A nanobody against a YlxR family protein, swap by swap

The surface this nanobody covers is mostly helical, with a little adjoining loop, and it mixes greasy side chains with charged ones. It belongs to a YlxR family protein from Eubacteriales. Every structure and binding effect we discuss is a model prediction, and experiments might show something different.

Here is the target: MAQKPKPQKKIPQRKCVGCAERREKRELIRVVRLPDQGGVVLDDTGKKAGRGAYLCRNPACLKKALKARRLQNALECEIPPEVCEALTNEITKAAQSVIQNEDTKKGAPVSRVANRTPEKK

And here is the starting binder: QVQLVESGGGLVQAGGSLRLSCAASGSTSGIFFMGWYRQAPGKQRDFLAVIYDDGSTYYADSVKGRFTISRDNAKNTAYLQMNSLKVEDTAVYYCAALDLGPGISFYWGQGTQVTVSS

In silico complex, binder last:
Amino acid sequence: MAQKPKPQKKIPQRKCVGCAERREKRELIRVVRLPDQGGVVLDDTGKKAGRGAYLCRNPACLKKALKARRLQNALECEIPPEVCEALTNEITKAAQSVIQNEDTKKGAPVSRVANRTPEKK
Amino acid sequence: QVQLVESGGGLVQAGGSLRLSCAASGSTSGIFFMGWYRQAPGKQRDFLAVIYDDGSTYYADSVKGRFTISRDNAKNTAYLQMNSLKVEDTAVYYCAALDLGPGISFYWGQGTQVTVSS
């Protein structure tokens, strides 16, 4: 079976609306305003149609994007509270994953439940 | 840390009105928005209304025209004025806040019961 040569190309990069740094697309959270008044959602596929904006998975970038209205301006709409909650949860998962990796430095996987939804209260 | 305490729930007849309050305490200077949600028995939690730190508001279509959110910045308190109440508005009402302080945190209150009788 012949092995296809992999094309040499730039990995797609996008600018985080929070920090303005360009990063590989897969490192970022995509937020998209869907067409036809379909609302705003997180796009974990990268393939949803609509106006998109990208954020690093860290709290400082989300804070800047919201306070300086960079996310709102990029999507040309207000960001629904449910989307803000989802972004917060996604960033919390990333921080929790870093902590969990440090806990596994002893060579055994951590067997606890990885993430939980924020408790009410 | 932010603590949210709801008040003003209770029993009301259909067609009546209630005003809910959500008092925020603790490190409140980073609050970006305060909002209201509700959860009826056996249903998912639904968004109702939000007020942002710049005073702008946004409403779910189901309550537009009947509910009004407002905020008293001096008291760090958000209000939900609910008019023309229907039996379908019966639910536990929750306050929420997004805090953009040193970390990012989404906070929920404990909830207050609103019961609308026909």

We number sequentially along each chain, with no antibody scheme. Swaps are always in the binder, and each trial is compared with the parent sequence, the best design so far.

We begin with phenylalanine 32 to leucine and phenylalanine 33 to tyrosine, in CDR1. Phe32 rests on target Leu66 and Lys67, and Phe33 on target Pro81 and Cys84. The prediction places this pair below the parent sequence. Both positions keep their partners, but the binder shifts and its Leu100 leaves target Leu66 and Lys67, which may be the cost.

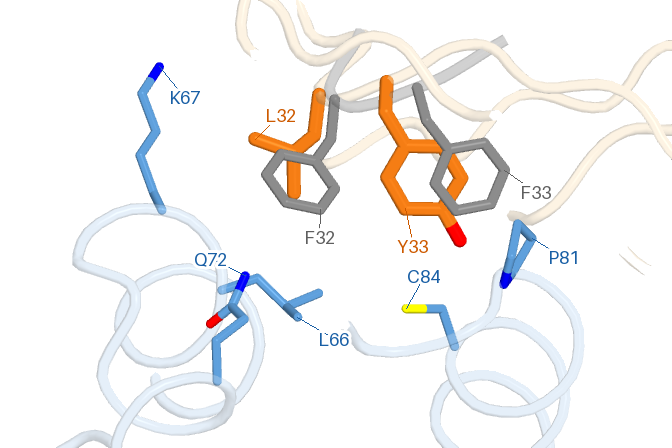
Phenylalanine 32 to leucine and phenylalanine 33 to tyrosine near target Leu66, Lys67, Pro81 and Cys84, with old side chains gray, new ones orange and target residues blue. The close-ups each come from a single predicted structure, whose polar contacts are dashed; a bond that most other predictions lack is treated as absent in the text.

Next come tyrosine 52 to isoleucine, aspartate 54 to tyrosine and leucine 100 to alanine. Tyr52 hydrogen-bonds to the backbone of target Ile79, Asp54 grazes target Arg69, and Leu100 lies against target Lys63, Leu66 and Lys67. Adding these should make binding much weaker. No reliable pose emerges, perhaps because both a hydrogen bond and greasy bulk are removed.

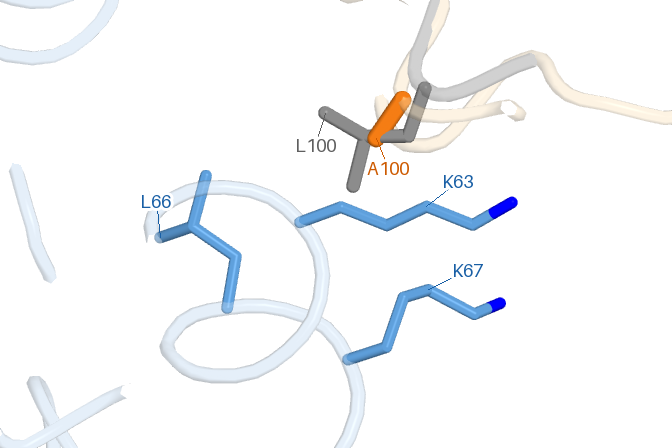
Leucine 100 to alanine, overlaid on the parent pose, beside target Lys63, Leu66 and Lys67.

Now take aspartate 53 to glycine, isoleucine 104 to aspartate and phenylalanine 106 to glutamate. Asp53 forms a salt bridge with target Lys67, Ile104 touches target Pro59, Leu62, Lys63 and Thr88, and Phe106 leans on target Glu85. This variant is thought to be far less able to bind. Its placement is uncertain, but burying charge is generally costly, and Glu106 could repel target Glu85.

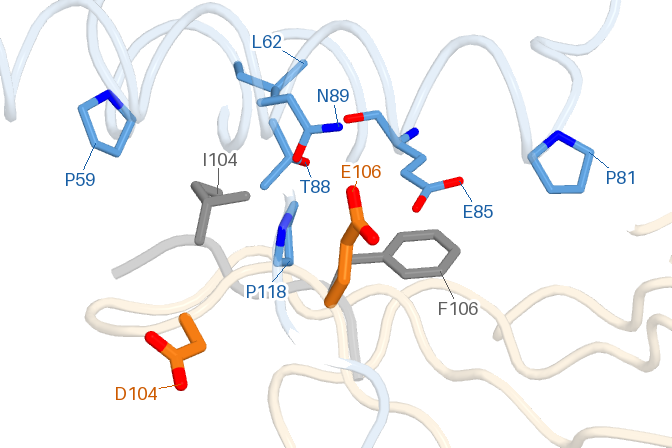
Isoleucine 104 to aspartate and phenylalanine 106 to glutamate, overlaid near target Pro59, Leu62, Glu85 and Thr88.

Phenylalanine 32 to valine and aspartate 53 to glutamate change two residues that meet target Lys67. In silico, they should lower affinity sharply. The model cannot settle on a pose. Since the charge is preserved, side-chain size or reach may be the issue.

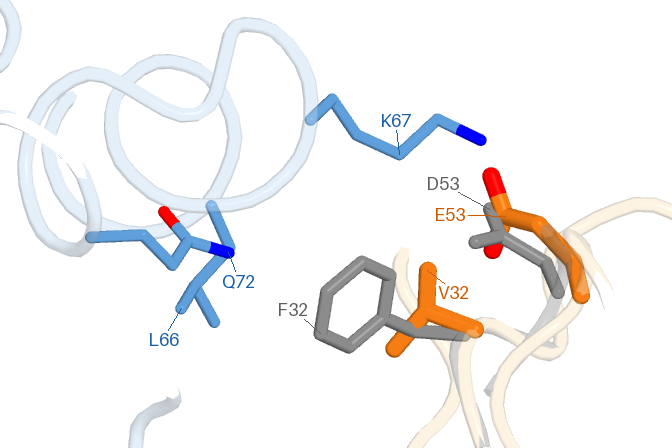
Phenylalanine 32 to valine and aspartate 53 to glutamate, overlaid near target Leu66 and Lys67.

In CDR3, the binder is altered by leucine 98 to valine and glycine 101 to valine. Leu98 touches target Cys84, and Gly101 brushes target Lys63. Its predicted grip is greatly loosened. With no dependable pose, we can only suspect that branched valines constrain the loop.

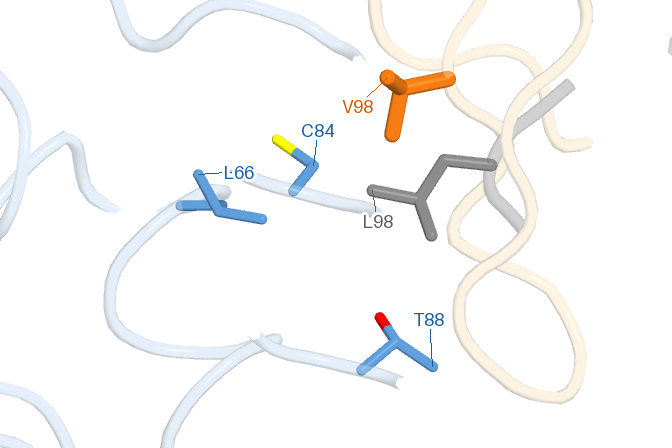
Leucine 98 to valine near target Leu66, Cys84 and Thr88.

Consider phenylalanine 32 to glycine with leucine 98 to valine, at the contacts with target Leu66, Lys67 and Cys84. Against the parent sequence, the forecast is far weaker binding. The complex is again unresolved, plausibly because both swaps remove nonpolar surface.

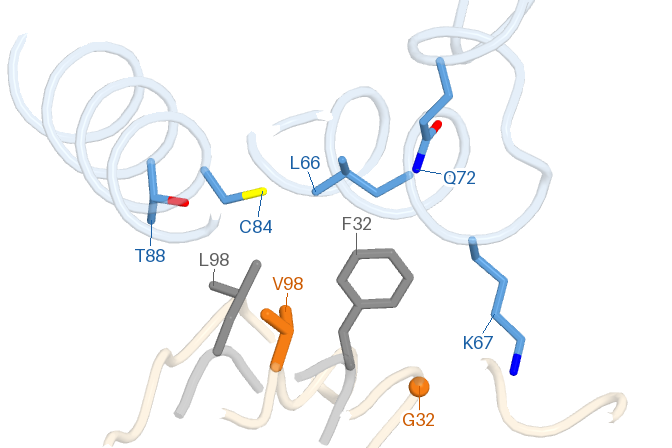
Phenylalanine 32 to glycine and leucine 98 to valine near target Leu66, Lys67 and Cys84.

Then we have glycine 101 to arginine, at the edge of target Lys63, and phenylalanine 106 to tryptophan, over target Glu85. Modelling puts them below the parent sequence. Trp106 adds target Cys84 and a hydrogen bond to target Thr88, while Arg101 finds no lasting partner. The binder moves, and Leu100 loses its backbone hydrogen bond to target Lys63, which may outweigh those gains.

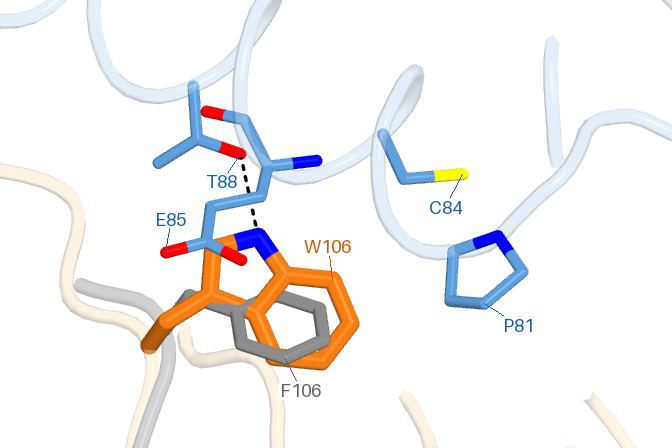
Phenylalanine 106 to tryptophan, overlaid in the variant's pose, beside target Cys84, Glu85 and Thr88.

Aspartate 53 to serine and phenylalanine 106 to leucine alter the contacts with target Lys67 and Glu85. Together they should make binding weaker. The pose is in doubt, though losing a salt bridge and a broad ring is a reasonable explanation.

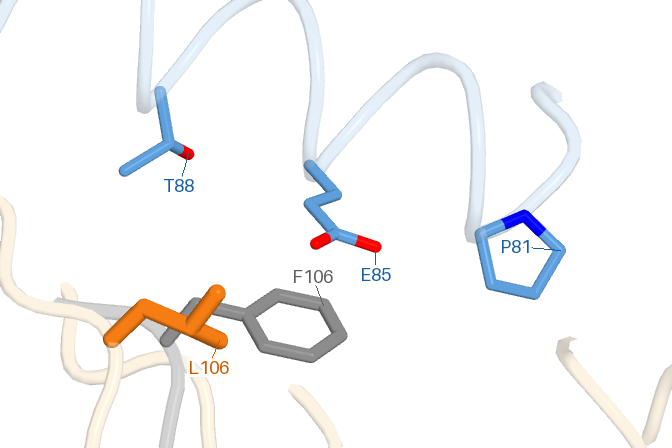
Phenylalanine 106 to leucine near target Pro81, Glu85 and Thr88.

The next trial combines serine 29 to phenylalanine, tyrosine 52 to phenylalanine and serine 105 to glycine. Ser29 has no stable contact, Tyr52 bonds to target Ile79, and Ser105 skims target Thr88. This variant is thought to be better able to bind, and it becomes the parent sequence. Phe52 settles against target Lys67 and binder Tyr37 reaches target Pro81, while Phe29 stays unengaged and Gly105 marginal. The shifted pose may fit better, but we cannot credit one swap.

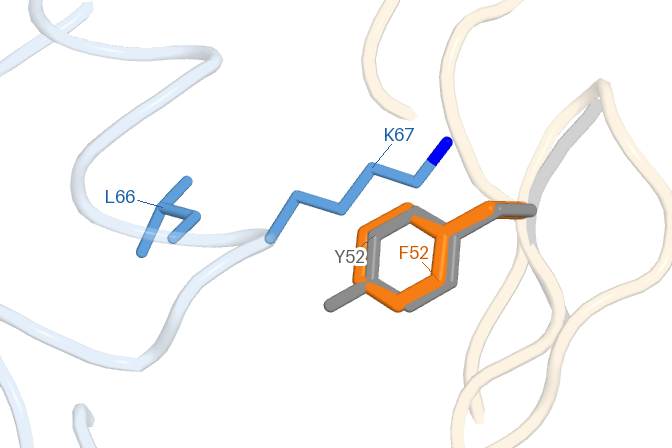
Tyrosine 52 to phenylalanine, overlaid in the variant's pose, beside target Leu66 and Lys67.

From here we try phenylalanine 32 to glutamate and phenylalanine 106 to tyrosine. Phe32 now meets target Lys63 and Lys67, and Phe106 covers target Pro81, Cys84, Glu85 and Thr88. In silico, affinity should fall steeply. Tyr106 keeps those neighbours, and Glu32 forms a salt bridge with target Lys63 but leaves Lys67. An exposed ion pair may poorly repay the loss of a ring.

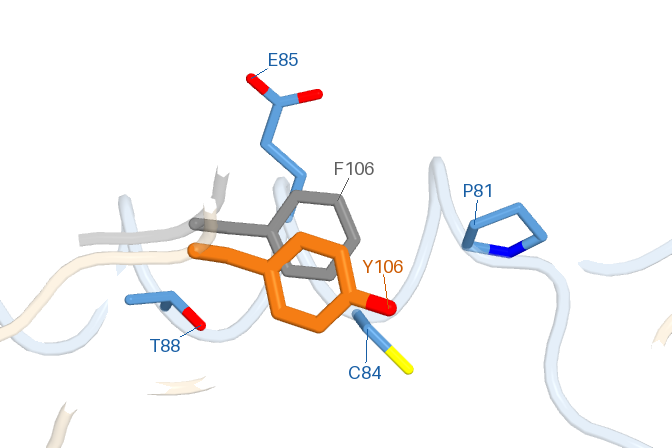
Phenylalanine 106 to tyrosine against target Pro81, Cys84, Glu85 and Thr88.

Now the binder is altered by phenylalanine 52 to leucine, leucine 98 to serine and leucine 100 to tyrosine. The old residues touch target Lys67, Thr88 and Lys63, respectively. Its modelled grip is loosened severely. No convincing pose remains, possibly because several nonpolar contacts are reshaped at once.

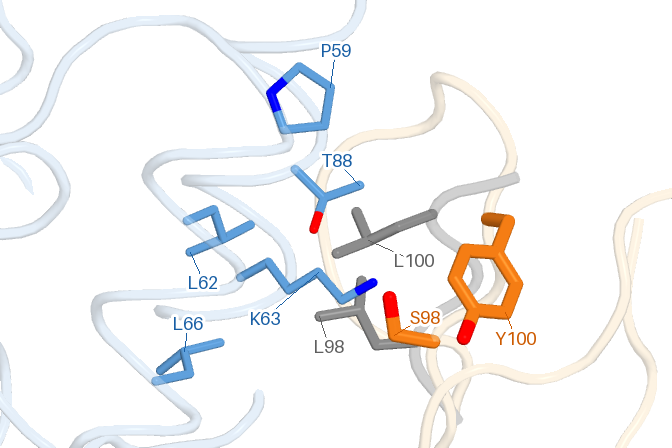
Leucine 98 to serine and leucine 100 to tyrosine, overlaid near target Lys63, Leu66 and Thr88.

Take phenylalanine 33 to aspartate with phenylalanine 106 to tryptophan. Phe33 only grazes target Leu66, while Phe106 spans target Pro81, Cys84, Glu85 and Thr88. Compared with the parent sequence, predicted binding is much weaker. There is no trustworthy structure, but a charge beside a greasy patch and a larger ring could each interfere.

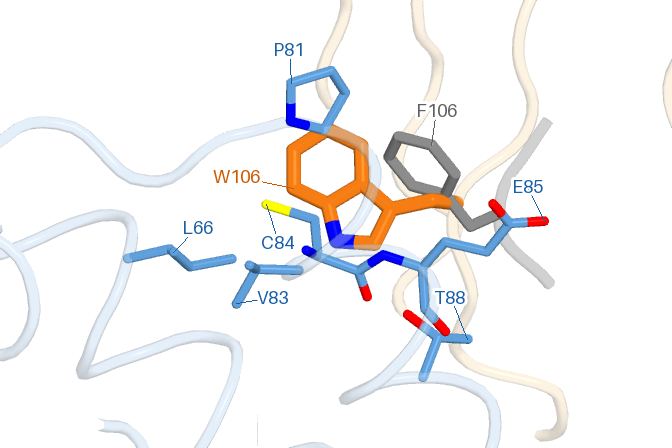
Phenylalanine 106 to tryptophan, overlaid near target Pro81, Cys84, Glu85 and Thr88.

We turn to phenylalanine 32 to tyrosine and isoleucine 104 to phenylalanine. Phe32 contacts target Lys63 and Lys67, and Ile104 touches target Pro59. The prediction places this pair above the parent sequence, so both carry forward. Tyr32 lies on target Leu66 and Lys67, and Phe104 spreads across target Pro59, Leu62, Thr88 and Ile91. The ring probably fills this largely nonpolar patch more fully, though its effect is not isolated.

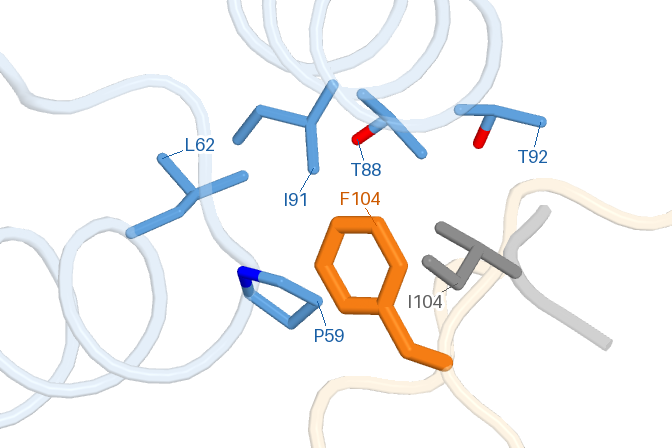
Isoleucine 104 to phenylalanine among target Pro59, Leu62, Thr88 and Ile91.

Next are phenylalanine 33 to proline and phenylalanine 104 to leucine. Phe33 now sits on target Pro81 and Cys84, and Phe104 in the patch we just met. These swaps should weaken binding greatly. The model finds no firm placement. Proline may distort CDR1, and leucine may underfill the patch.

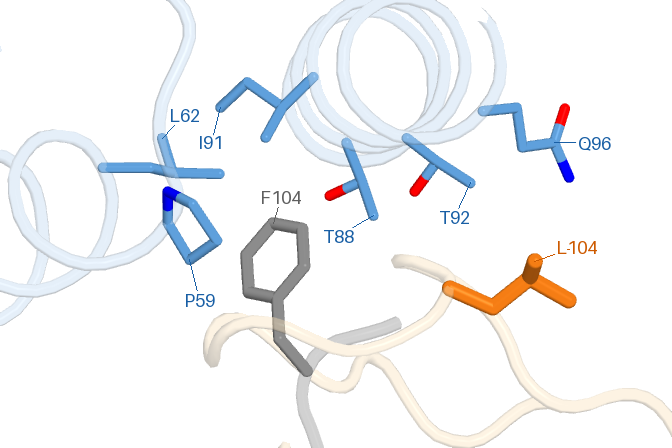
Phenylalanine 104 to leucine, overlaid near target Pro59, Leu62, Thr88 and Ile91.

Another trial joins phenylalanine 33 to asparagine, leucine 98 to glutamate and leucine 100 to tyrosine. Phe33 and Leu98 share target Cys84, while Leu100 nestles among target Leu62, Lys63, Leu66 and Lys67. The variant is thought to be far less able to bind. Its pose is unclear, and the added polarity likely suits this greasy surface badly.

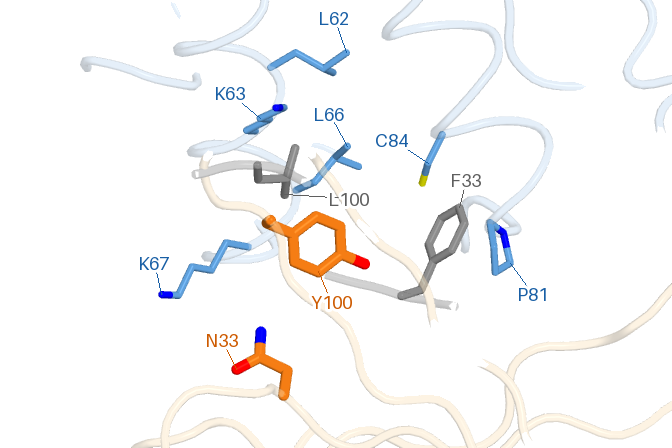
Phenylalanine 33 to asparagine and leucine 100 to tyrosine near target Lys63, Leu66, Pro81 and Cys84.

Leucine 98 to alanine and leucine 100 to phenylalanine revisit those two leucine sites with nonpolar replacements. In silico, they should lower affinity. Ala98 loses target Cys84, and Phe100 keeps target Leu62, Lys63 and Leu66 but drops Lys67. Shape seems to matter as well as greasiness.

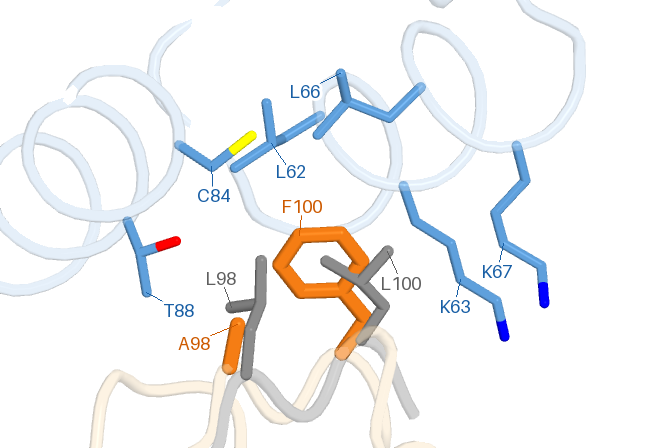
Leucine 98 to alanine and leucine 100 to phenylalanine near target Leu62, Lys63, Leu66 and Cys84.

The binder is next altered by tyrosine 32 to histidine, aspartate 53 to proline and phenylalanine 106 to tyrosine. Tyr32 touches target Leu66 and Lys67, Asp53 pairs with that lysine, and Phe106 meets target Glu85 and Thr88. Its computed grip is drastically loosened. Tyr106 holds its contacts, but His32 and Pro53 disengage, suggesting that the damage lies around target Lys67.

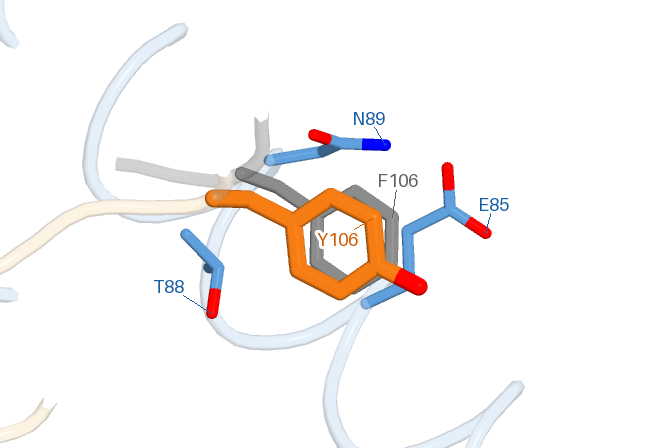
Phenylalanine 106 to tyrosine beside target Glu85 and Thr88.

Now consider glycine 30 to serine and phenylalanine 52 to tyrosine, where neither old residue holds a persistent contact. Against the parent sequence, predicted binding is stronger, and both swaps are kept. Ser30 remains unengaged, while Tyr52 lies along target Lys67 and hydrogen-bonds to target Arg69. As the binder shifts, Phe33 takes up target Lys63 and Lys67, and Tyr32 lets go. The hydroxyl we removed earlier has a new partner, so its value probably depends on the pose.

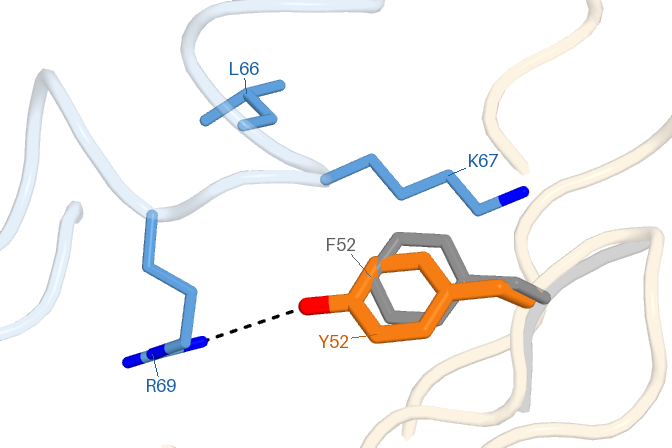
Phenylalanine 52 to tyrosine, overlaid in the variant's pose, beside target Lys67 and Arg69.

This design is the best overall, predicted to bind far better than the start and with a confidently modelled interface. It carries serine 29 to phenylalanine, glycine 30 to serine, phenylalanine 32 to tyrosine, isoleucine 104 to phenylalanine and serine 105 to glycine.

Its sequence is: QVQLVESGGGLVQAGGSLRLSCAASGSTFSIYFMGWYRQAPGKQRDFLAVIYDDGSTYYADSVKGRFTISRDNAKNTAYLQMNSLKVEDTAVYYCAALDLGPGFGFYWGQGTQVTVSS

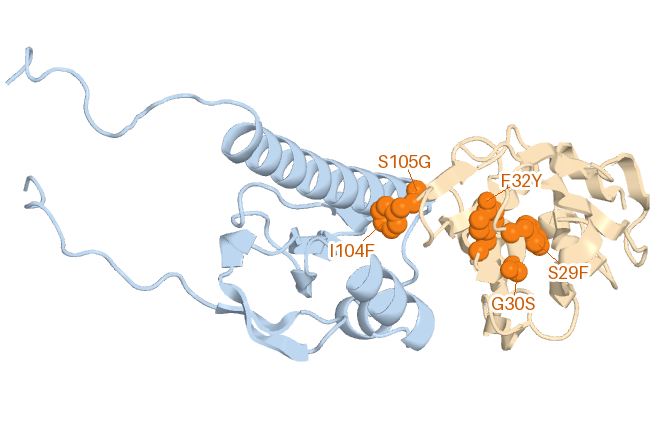
The whole final complex, with the target pale blue, the binder pale orange and side chains that differ from the start as orange spheres.

So what does this target want? Remembering that swaps always came in groups, the predictions favor phenylalanine at binder position 104, over target Pro59, Leu62, Thr88 and Ile91, and at 106, over target Pro81, Cys84, Glu85 and Thr88. Around target Lys63 and Lys67, they favor Phe33 and Leu100 for packing and Asp53 and Asp54 for salt bridges, with Tyr52 and Tyr58 reaching target Arg69. The binder's framework joins in, with Tyr37, Arg45 and Trp108 on target Pro81, Arg45 pairing with target Glu82, and Phe47 on target Glu78.

The predictions also favor keeping leucine at binder position 98 and phenylalanine or tyrosine at 32, although neither is a main contact in the final pose. They argue against replacing Asp53, resizing the leucines at 98 and 100, or trading the binder's interface rings for small or charged side chains.